We begin with an antibody Fv seated against a glutaredoxin-like protein from Actinomycetes, on a surface made mostly of loops.

Here is the target: MADSQASTSPQSSDRQAIEVYWRPGCPFCRRLMRALRGSGLTLREVNIWEDAEAAARVRSVADGNETVPTVFIGDRALVNPSSRQVFAAIGHQPPPRLWDRLRGR

And here is our starting design: VH: QVQLVQSGAEVKKPGSSVKVSCKASGGTFNNYIMSWVRQAPGQGLEWMGSIAHSYGDANYAQKFQGRVTITADESTSTAYMELSSLRSEDTAVYYCAREFNNALKHWGQGTLVTVSS VL: DIQMTQSPSSVSASVGDRVTITCRASQGIERALNWYQQKPGKAPKLLIYASDNLQSGVPSRFSGSGSGTDFTLTISSLQPEDFATYYCQQSSNDSTFGQGTKVEIK

Predicted complex (target, then binder):
Amino acid sequence: MADSQASTSPQSSDRQAIEVYWRPGCPFCRRLMRALRGSGLTLREVNIWEDAEAAARVRSVADGNETVPTVFIGDRALVNPSSRQVFAAIGHQPPPRLWDRLRGR
Amino acid sequence: QVQLVQSGAEVKKPGSSVKVSCKASGGTFNNYIMSWVRQAPGQGLEWMGSIAHSYGDANYAQKFQGRVTITADESTSTAYMELSSLRSEDTAVYYCAREFNNALKHWGQGTLVTVSS
Amino acid sequence: DIQMTQSPSSVSASVGDRVTITCRASQGIERALNWYQQKPGKAPKLLIYASDNLQSGVPSRFSGSGSGTDFTLTISSLQPEDFATYYCQQSSNDSTFGQGTKVEIK
Repeated sequence: MADSQASTSPQSSDRQAIEVYWRPGCPFCRRLMRALRGSGLTLREVNIWEDAEAAARVRSVADGNETVPTVFIGDRALVNPSSRQVFAAIGHQPPPRLWDRLRGR
Repeated sequence: QVQLVQSGAEVKKPGSSVKVSCKASGGTFNNYIMSWVRQAPGQGLEWMGSIAHSYGDANYAQKFQGRVTITADESTSTAYMELSSLRSEDTAVYYCAREFNNALKHWGQGTLVTVSS
Repeated sequence: DIQMTQSPSSVSASVGDRVTITCRASQGIERALNWYQQKPGKAPKLLIYASDNLQSGVPSRFSGSGSGTDFTLTISSLQPEDFATYYCQQSSNDSTFGQGTKVEIK
């Protein structure tokens, strides 16, 4: 996924797809997704119990274990991350406030 | 292979607290969820709570909410369970167990905690 | 909390018998049901995960079935080493164990 500044598409593609792999009933998944949604991030949420290929993708990065939550940012995987670890990986500041987003430096 | 080694048996007085450790070896510590399960003498298994990683994301059974604290230290690959305001019915063997495929595959040897005056 | 009810509480059986243990969830848990064997003085041992998946190293005489609220563990031909207490565990929302089923020599 290439990023650049052209007005037709590259700025939109600078926003990495944030994929959260989860399962029903997982309290850690619920907490992480709540924190990420509260920060204004757009998430693709993937239920591994409904998607065998998704479950296999998690196993490939988690020692064969279907550990959830697991976050993918492109091909980069964060197994069982905190919200702060996700924010750091994408260059996002701690949970957003309006003033946090207005700081340019 | 994964091995979980727990701290030794403890004798405690009512009203005190106990903290049991569980040191893990094998695999990446953050790739797993650690649960704590206890068993009173002659009784069944009782899930107490679990922890996802060392930053303090723990989840507790409602029965123990307010009395149990589960923590982890990634640098030492050690999880901890602390139970406060102990009473005689808290006498039990306390197990740590590590999740694999949404089940508790690897278990520690158990830690007997005896609460008596 | 999701309650898990096992039955029977105990069963008296002979070597070679077929033993069936059931577990009922108070609400649907899909296939998030695990079975454990425990012998006195030992930690539990995982037998079955996700309702019907046999854990590596567990003899094929053990099998599981069920979905939703009703689940079964079957031992097709009981062996001497199978005398133990068996527990179900839901892992759909937090976790809850059944109260256990003791399998004893007749």

Every structure and every effect on binding that follows is computed rather than measured, so any of them may be mistaken. Numbering runs sequentially along each chain. Antibody residues carry the label VH or VL, and the others belong to the target.

VH makes most of the contacts. Its first and third CDR loops meet the target loop from Ala62 to Thr67, while its second covers Phe28 and Arg31 and reaches Ser82 and Gln85. VL rests against Trp49 and hydrogen-bonds to Arg23. This is our first template, meaning the best design so far, on which each trial is built and against which it is judged.

## Trial 1: VH Y32T

With VH Y32T, the modelled interface deteriorates. The tyrosine lies against Asn65, whereas threonine only grazes Asn80. Next door, VH Asn31 loses Ala62, Asp63 and Asn65, and a new salt bridge from VH Glu99 to Arg23 apparently cannot compensate.

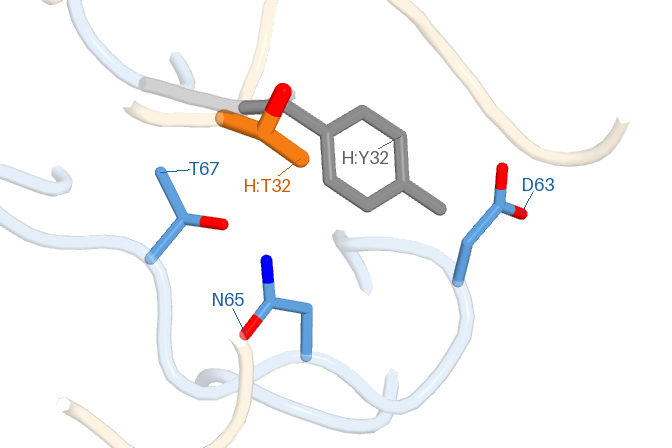
VH Y32T is shown with the old side chain in gray, the new one in orange, and target Asp63, Asn65 and Thr67 in blue. Throughout, dashed lines are the polar contacts of just the one model drawn; the text follows the consensus of the predictions, so the two can differ.

## Trial 2: VH N31T

We try VH N31T, and the modelled interface deteriorates. Asparagine touches Ala62, hydrogen-bonds to Asp63, and bonds through its backbone to Asn65 and Thr67. Threonine keeps only the Thr67 bond, probably because its short, branched side chain lacks the amide's reach.

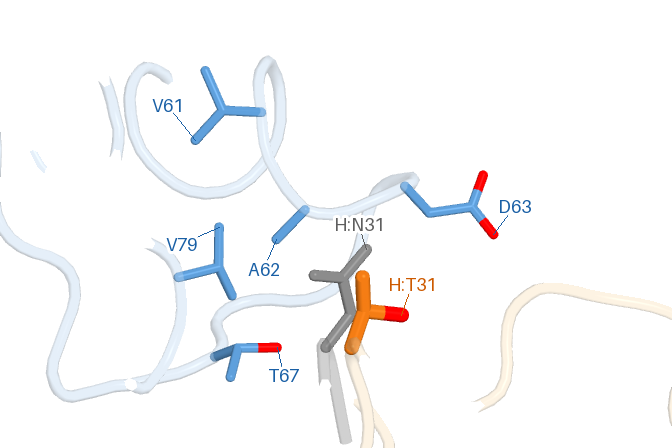
VH N31T appears beside target Ala62, Asp63 and Thr67.

## Trial 3: VH E99A

VH E99A leaves the modelled interface about level. Either residue merely brushes Asn65, although VH Tyr32 gains a hydrogen bond to Asp63. The acid seems dispensable, but the template stays as it is.

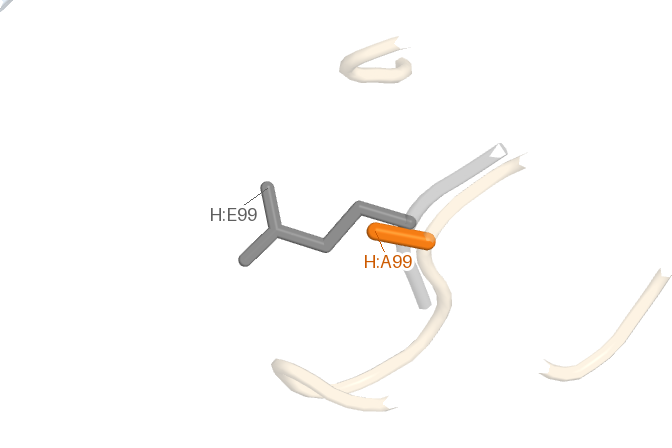
VH E99A is shown with no target residue close enough to draw.

## Trial 4: VH G27S and N31D

When we combine VH G27S and VH N31D, the modelled interface deteriorates sharply. VH position 27 has no lasting contact either way. VH Asp31 gives up the asparagine's network and just skims Thr67, while VH Tyr32 leaves Asn65 and VH Asp57 and Asn59 leave Phe28. Repulsion from Asp63 is plausible, though we cannot separate the two changes.

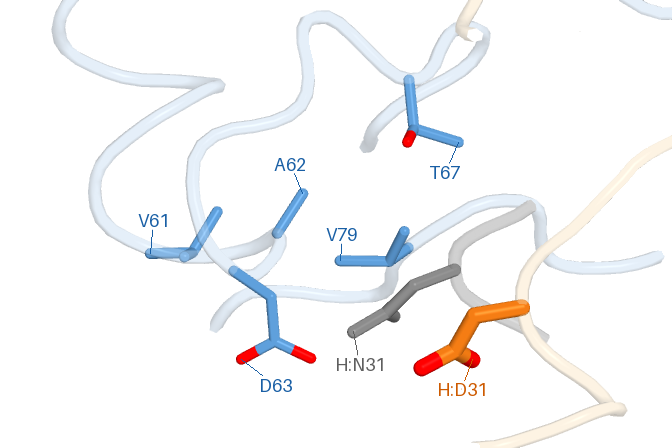
Here is VH N31D with target Ala62, Asp63 and Thr67.

## Trial 5: VH N59W

VH N59W makes the modelled interface deteriorate severely. The asparagine nestles among Pro27, Phe28 and Arg31, hydrogen-bonding to the arginine. With tryptophan, the antibody cannot be placed reliably, so crowding against this helix is only our inference.

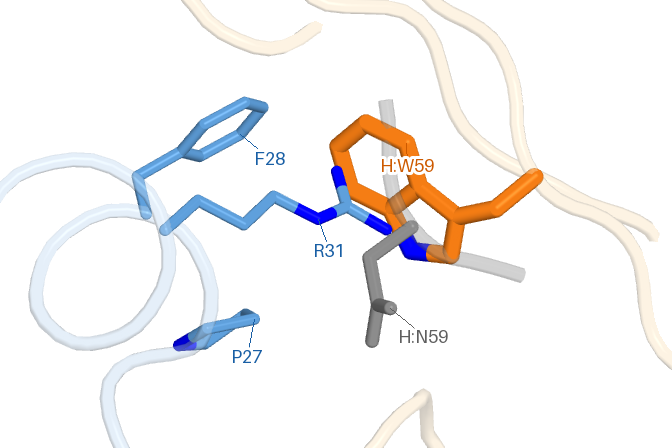
VH N59W is drawn with target Pro27, Phe28 and Arg31.

## Trial 6: VH Y32W

Now comes VH Y32W, and the modelled interface deteriorates. Like threonine, tryptophan trades Asn65 for a glancing touch on Asn80 and costs VH Asn31 the same contacts. Since smaller and larger residues both suffer, tyrosine's shape may help seat this loop.

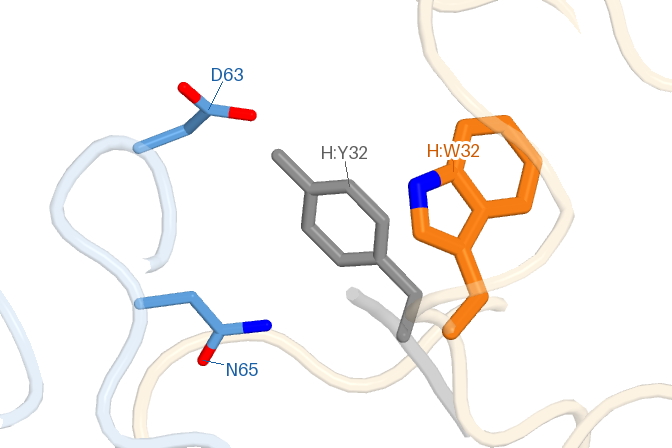
Target Asp63 and Asn65 accompany VH Y32W.

## Trial 7: VH Y55S

With VH Y55S, the modelled interface improves. Serine keeps the contact with Ser82 and lets go of Gln85. Meanwhile VH Ser54 gains a hydrogen bond to the Val79 backbone and VH Tyr32 engages Asp63, although VH Asn31 loses its bond to Asn65. Removing the ring may let the neighbours settle closer. This becomes the template.

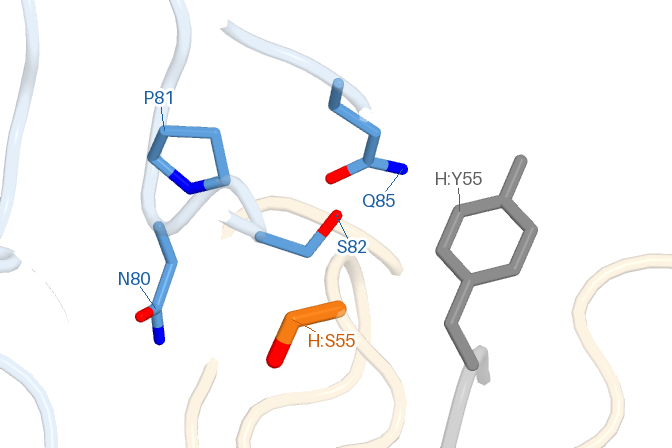
VH Y55S is shown near target Asn80, Pro81, Ser82 and Gln85, with the old binder laid onto the new pose.

## Trial 8: VH A58L

After VH A58L, the modelled interface holds steady. In the template, alanine only grazes Phe28 and Arg31, whereas leucine bonds to Arg31 through its backbone. Gains elsewhere, at Gly25, Trp49 and Glu66, may be offset by lost bonds to Val79 and Arg23. We keep alanine.

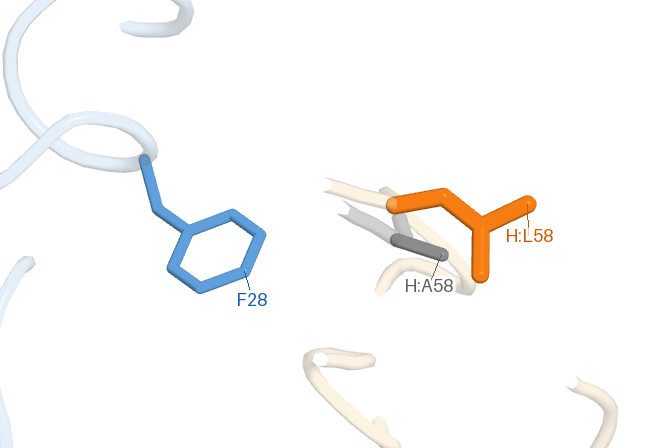
VH A58L appears next to target Phe28.

## Trial 9: VH S54Q

VH S54Q makes little difference to the modelled interface. Glutamine retains Asn80 and adds packing and hydrogen bonding with Gln85, but surrenders the Val79 bond, and VH Asn59 slips off Phe28. It looks like an even trade, and serine stays.

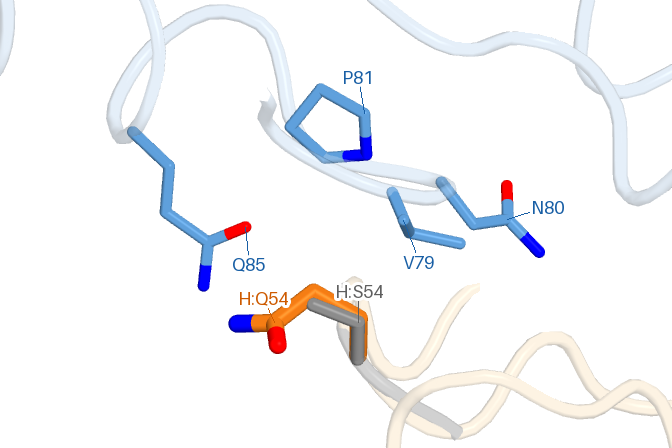
VH S54Q sits among target Val79, Asn80, Pro81 and Gln85.

## Trial 10: VH T28Q and VL N93H

We pair VH T28Q with VL N93H, and the modelled interface is much the same. VH Gln28 preserves the backbone bond to Asp63 and also leans against that residue. VL His93 exchanges a hydrogen bond to Arg30 for contact with Gly25. Neither change is carried forward.

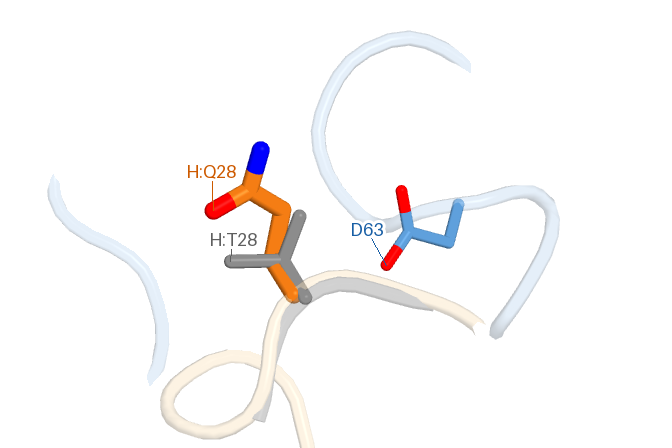
VH T28Q is shown beside target Asp63.

## Trial 11: VH F100R and N101E

Put in VH F100R and VH N101E, and the modelled interface deteriorates drastically. In the template, VH Phe100 lies over Gly64 and Asn65, while VH Asn101 hydrogen-bonds with Asn65 and the Glu66 backbone. The variant has no dependable placement. An acid near Glu66 may be unwelcome, but losing the ring could matter as much.

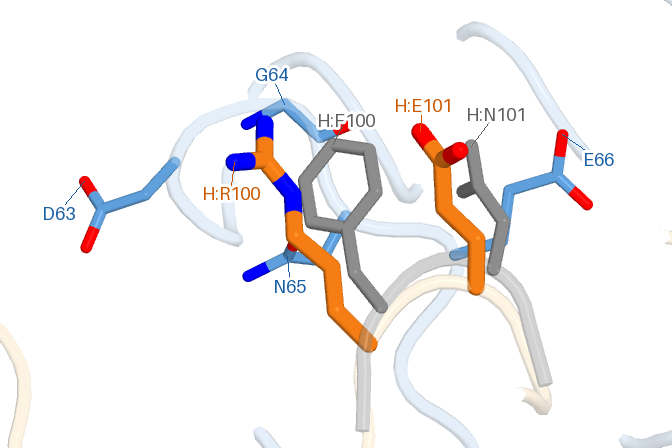
VH F100R and N101E appear with target Asp63, Gly64, Asn65 and Glu66.

## Trial 12: VH E99R

Under VH E99R, the modelled interface deteriorates steeply. Glutamate hardly meets Asn65, and arginine yields no trustworthy arrangement to inspect. Because alanine is tolerated, we suspect what arginine adds: bulk, and a positive charge near Arg23.

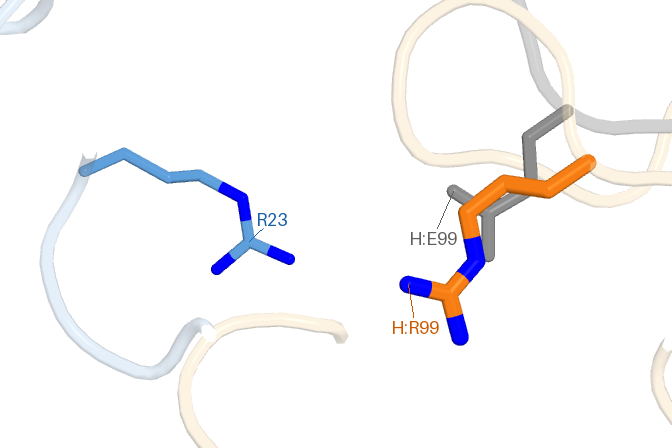
VH E99R is drawn with target Arg23.

## Trial 13: VH S54A

With VH S54A, the modelled interface is essentially unchanged. Alanine keeps the Asn80 contact and the backbone bond to Gln85, while the Val79 bond goes and VH Asn59 leaves Phe28. The hydroxyl therefore seems optional, though the template retains it.

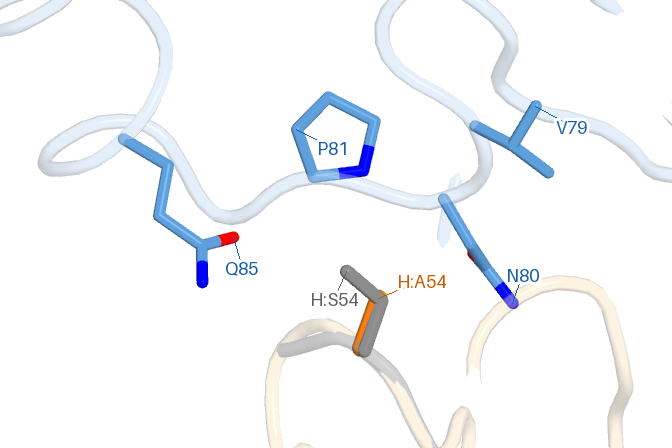
Target Val79, Asn80, Pro81 and Gln85 are shown around VH S54A.

## Trial 14: VL E30R

We try VL E30R, and the modelled interface improves. Both side chains rest against Pro24 and Trp49, so the contacts do not explain the gain. Target Glu50 is nearby and may prefer a positive neighbour, but that is conjecture. The arginine joins the template.

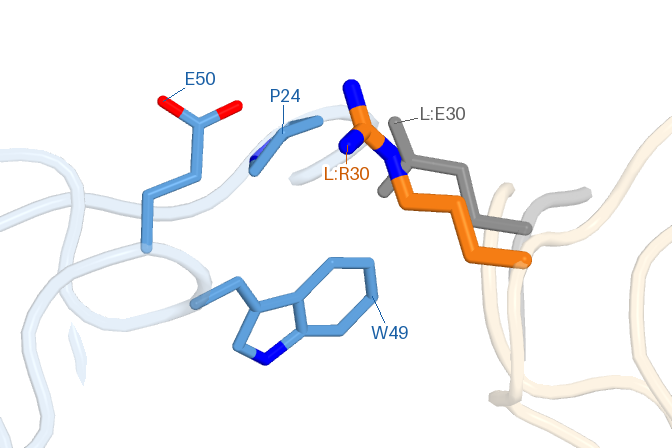
VL E30R appears with target Pro24, Trp49 and Glu50.

## Trial 15: VH F100Q and N101T

VH F100Q and VH N101T together make the modelled interface deteriorate. Glutamine touches and hydrogen-bonds to Asn65 but no longer covers Gly64. Threonine loses the asparagine's bonds to Asn65 and Glu66 and only skims the loop. Either loss could be responsible, and we keep neither change.

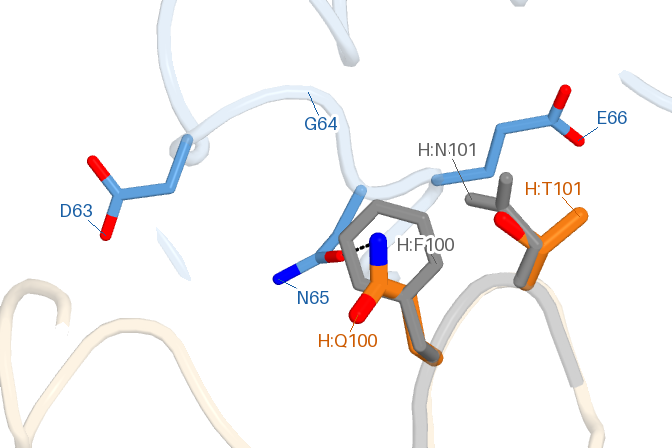
VH F100Q and N101T are shown beside target Asp63, Gly64, Asn65 and Glu66.

## Trial 16: VH Y32F and VL D94Y

Combining VH Y32F with VL D94Y leaves the modelled interface roughly where it was. Lacking the hydroxyl, VH Phe32 has no lasting hold on Asp63 or Asn65. VL Tyr94, however, settles against Pro27, which the aspartate scarcely reaches. A gain may be masking a loss, and the template stands.

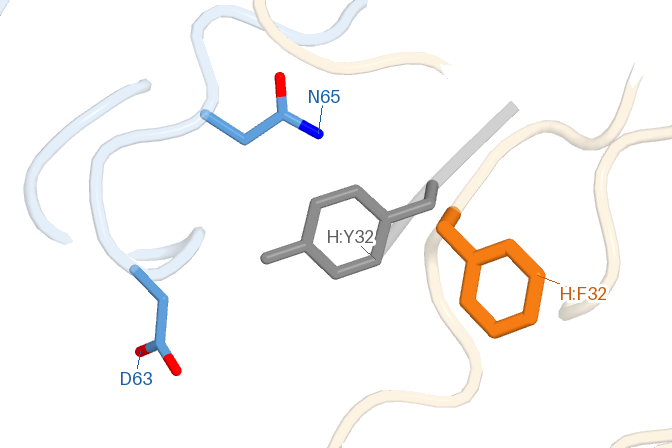
VH Y32F is drawn with target Asp63 and Asn65.

## Trial 17: VH N102Y and VL S92Y

When we pair VH N102Y with VL S92Y, the modelled interface improves. VH Tyr102 replaces a hydrogen bond to Arg23 with packing against Arg23, Trp49 and Glu66, and hydrogen-bonds to Trp49 and Glu66. VL Tyr92 keeps the backbone bond to Arg23 and spreads across Pro24, Gly25 and Trp49, while VL Ala32 loses touch with Trp49. The rings probably cover surface that the smaller residues leave open. We cannot credit either alone, and both are kept.

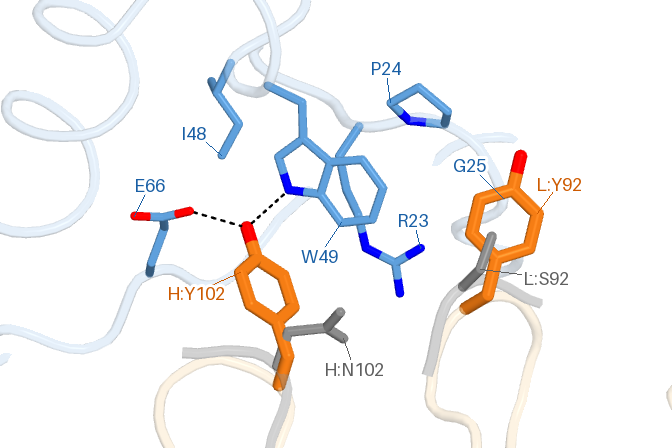
VH N102Y and VL S92Y appear with target Arg23, Pro24, Gly25, Ile48, Trp49 and Glu66.

## What this target wants

The best design carries VH Y55S, VH N102Y, VL E30R and VL S92Y. Its interface is confidently modelled and predicted to be far better than the starting one.

Here is its sequence: VH: QVQLVQSGAEVKKPGSSVKVSCKASGGTFNNYIMSWVRQAPGQGLEWMGSIAHSSGDANYAQKFQGRVTITADESTSTAYMELSSLRSEDTAVYYCAREFNYALKHWGQGTLVTVSS VL: DIQMTQSPSSVSASVGDRVTITCRASQGIRRALNWYQQKPGKAPKLLIYASDNLQSGVPSRFSGSGSGTDFTLTISSLQPEDFATYYCQQSYNDSTFGQGTKVEIK

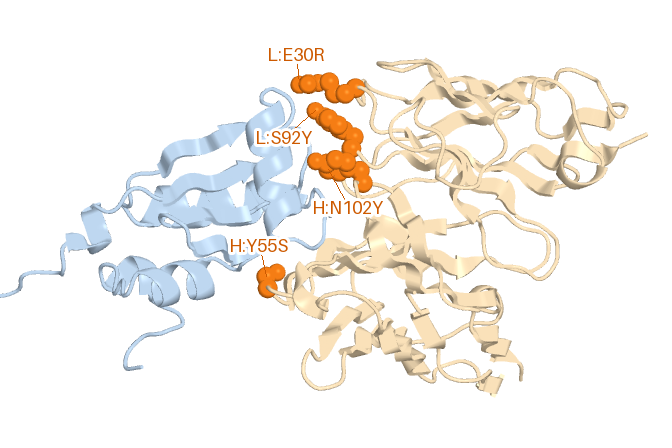
The whole final complex shows the target in pale blue, the binder in pale orange, and side chains that differ from the start as orange spheres.

So what do the predictions favor? Along the target loop from Ala62 to Thr67, they favor keeping the hydrogen-bonding amides of VH Asn31 and VH Asn101, beside the rings of VH Tyr32 and VH Phe100. Against Phe28 and Arg31, they favor a compact polar residue, VH Asn59. Near Asn80 and Ser82, they prefer a small serine at VH position 55, while VH position 54 is permissive. Around Arg23, Pro24 and Trp49, they favor tyrosines together at VH 102 and VL 92, with arginine at VL 30.

They argue against tryptophan at VH 59, arginine at VH 99, threonine or tryptophan at VH 32, and replacing VH Asn31 or the VH Phe100 and Asn101 pair. In these models, the target rewards a binder that preserves the polar fit around Asn65 and brings its added aromatic bulk to the Trp49 patch.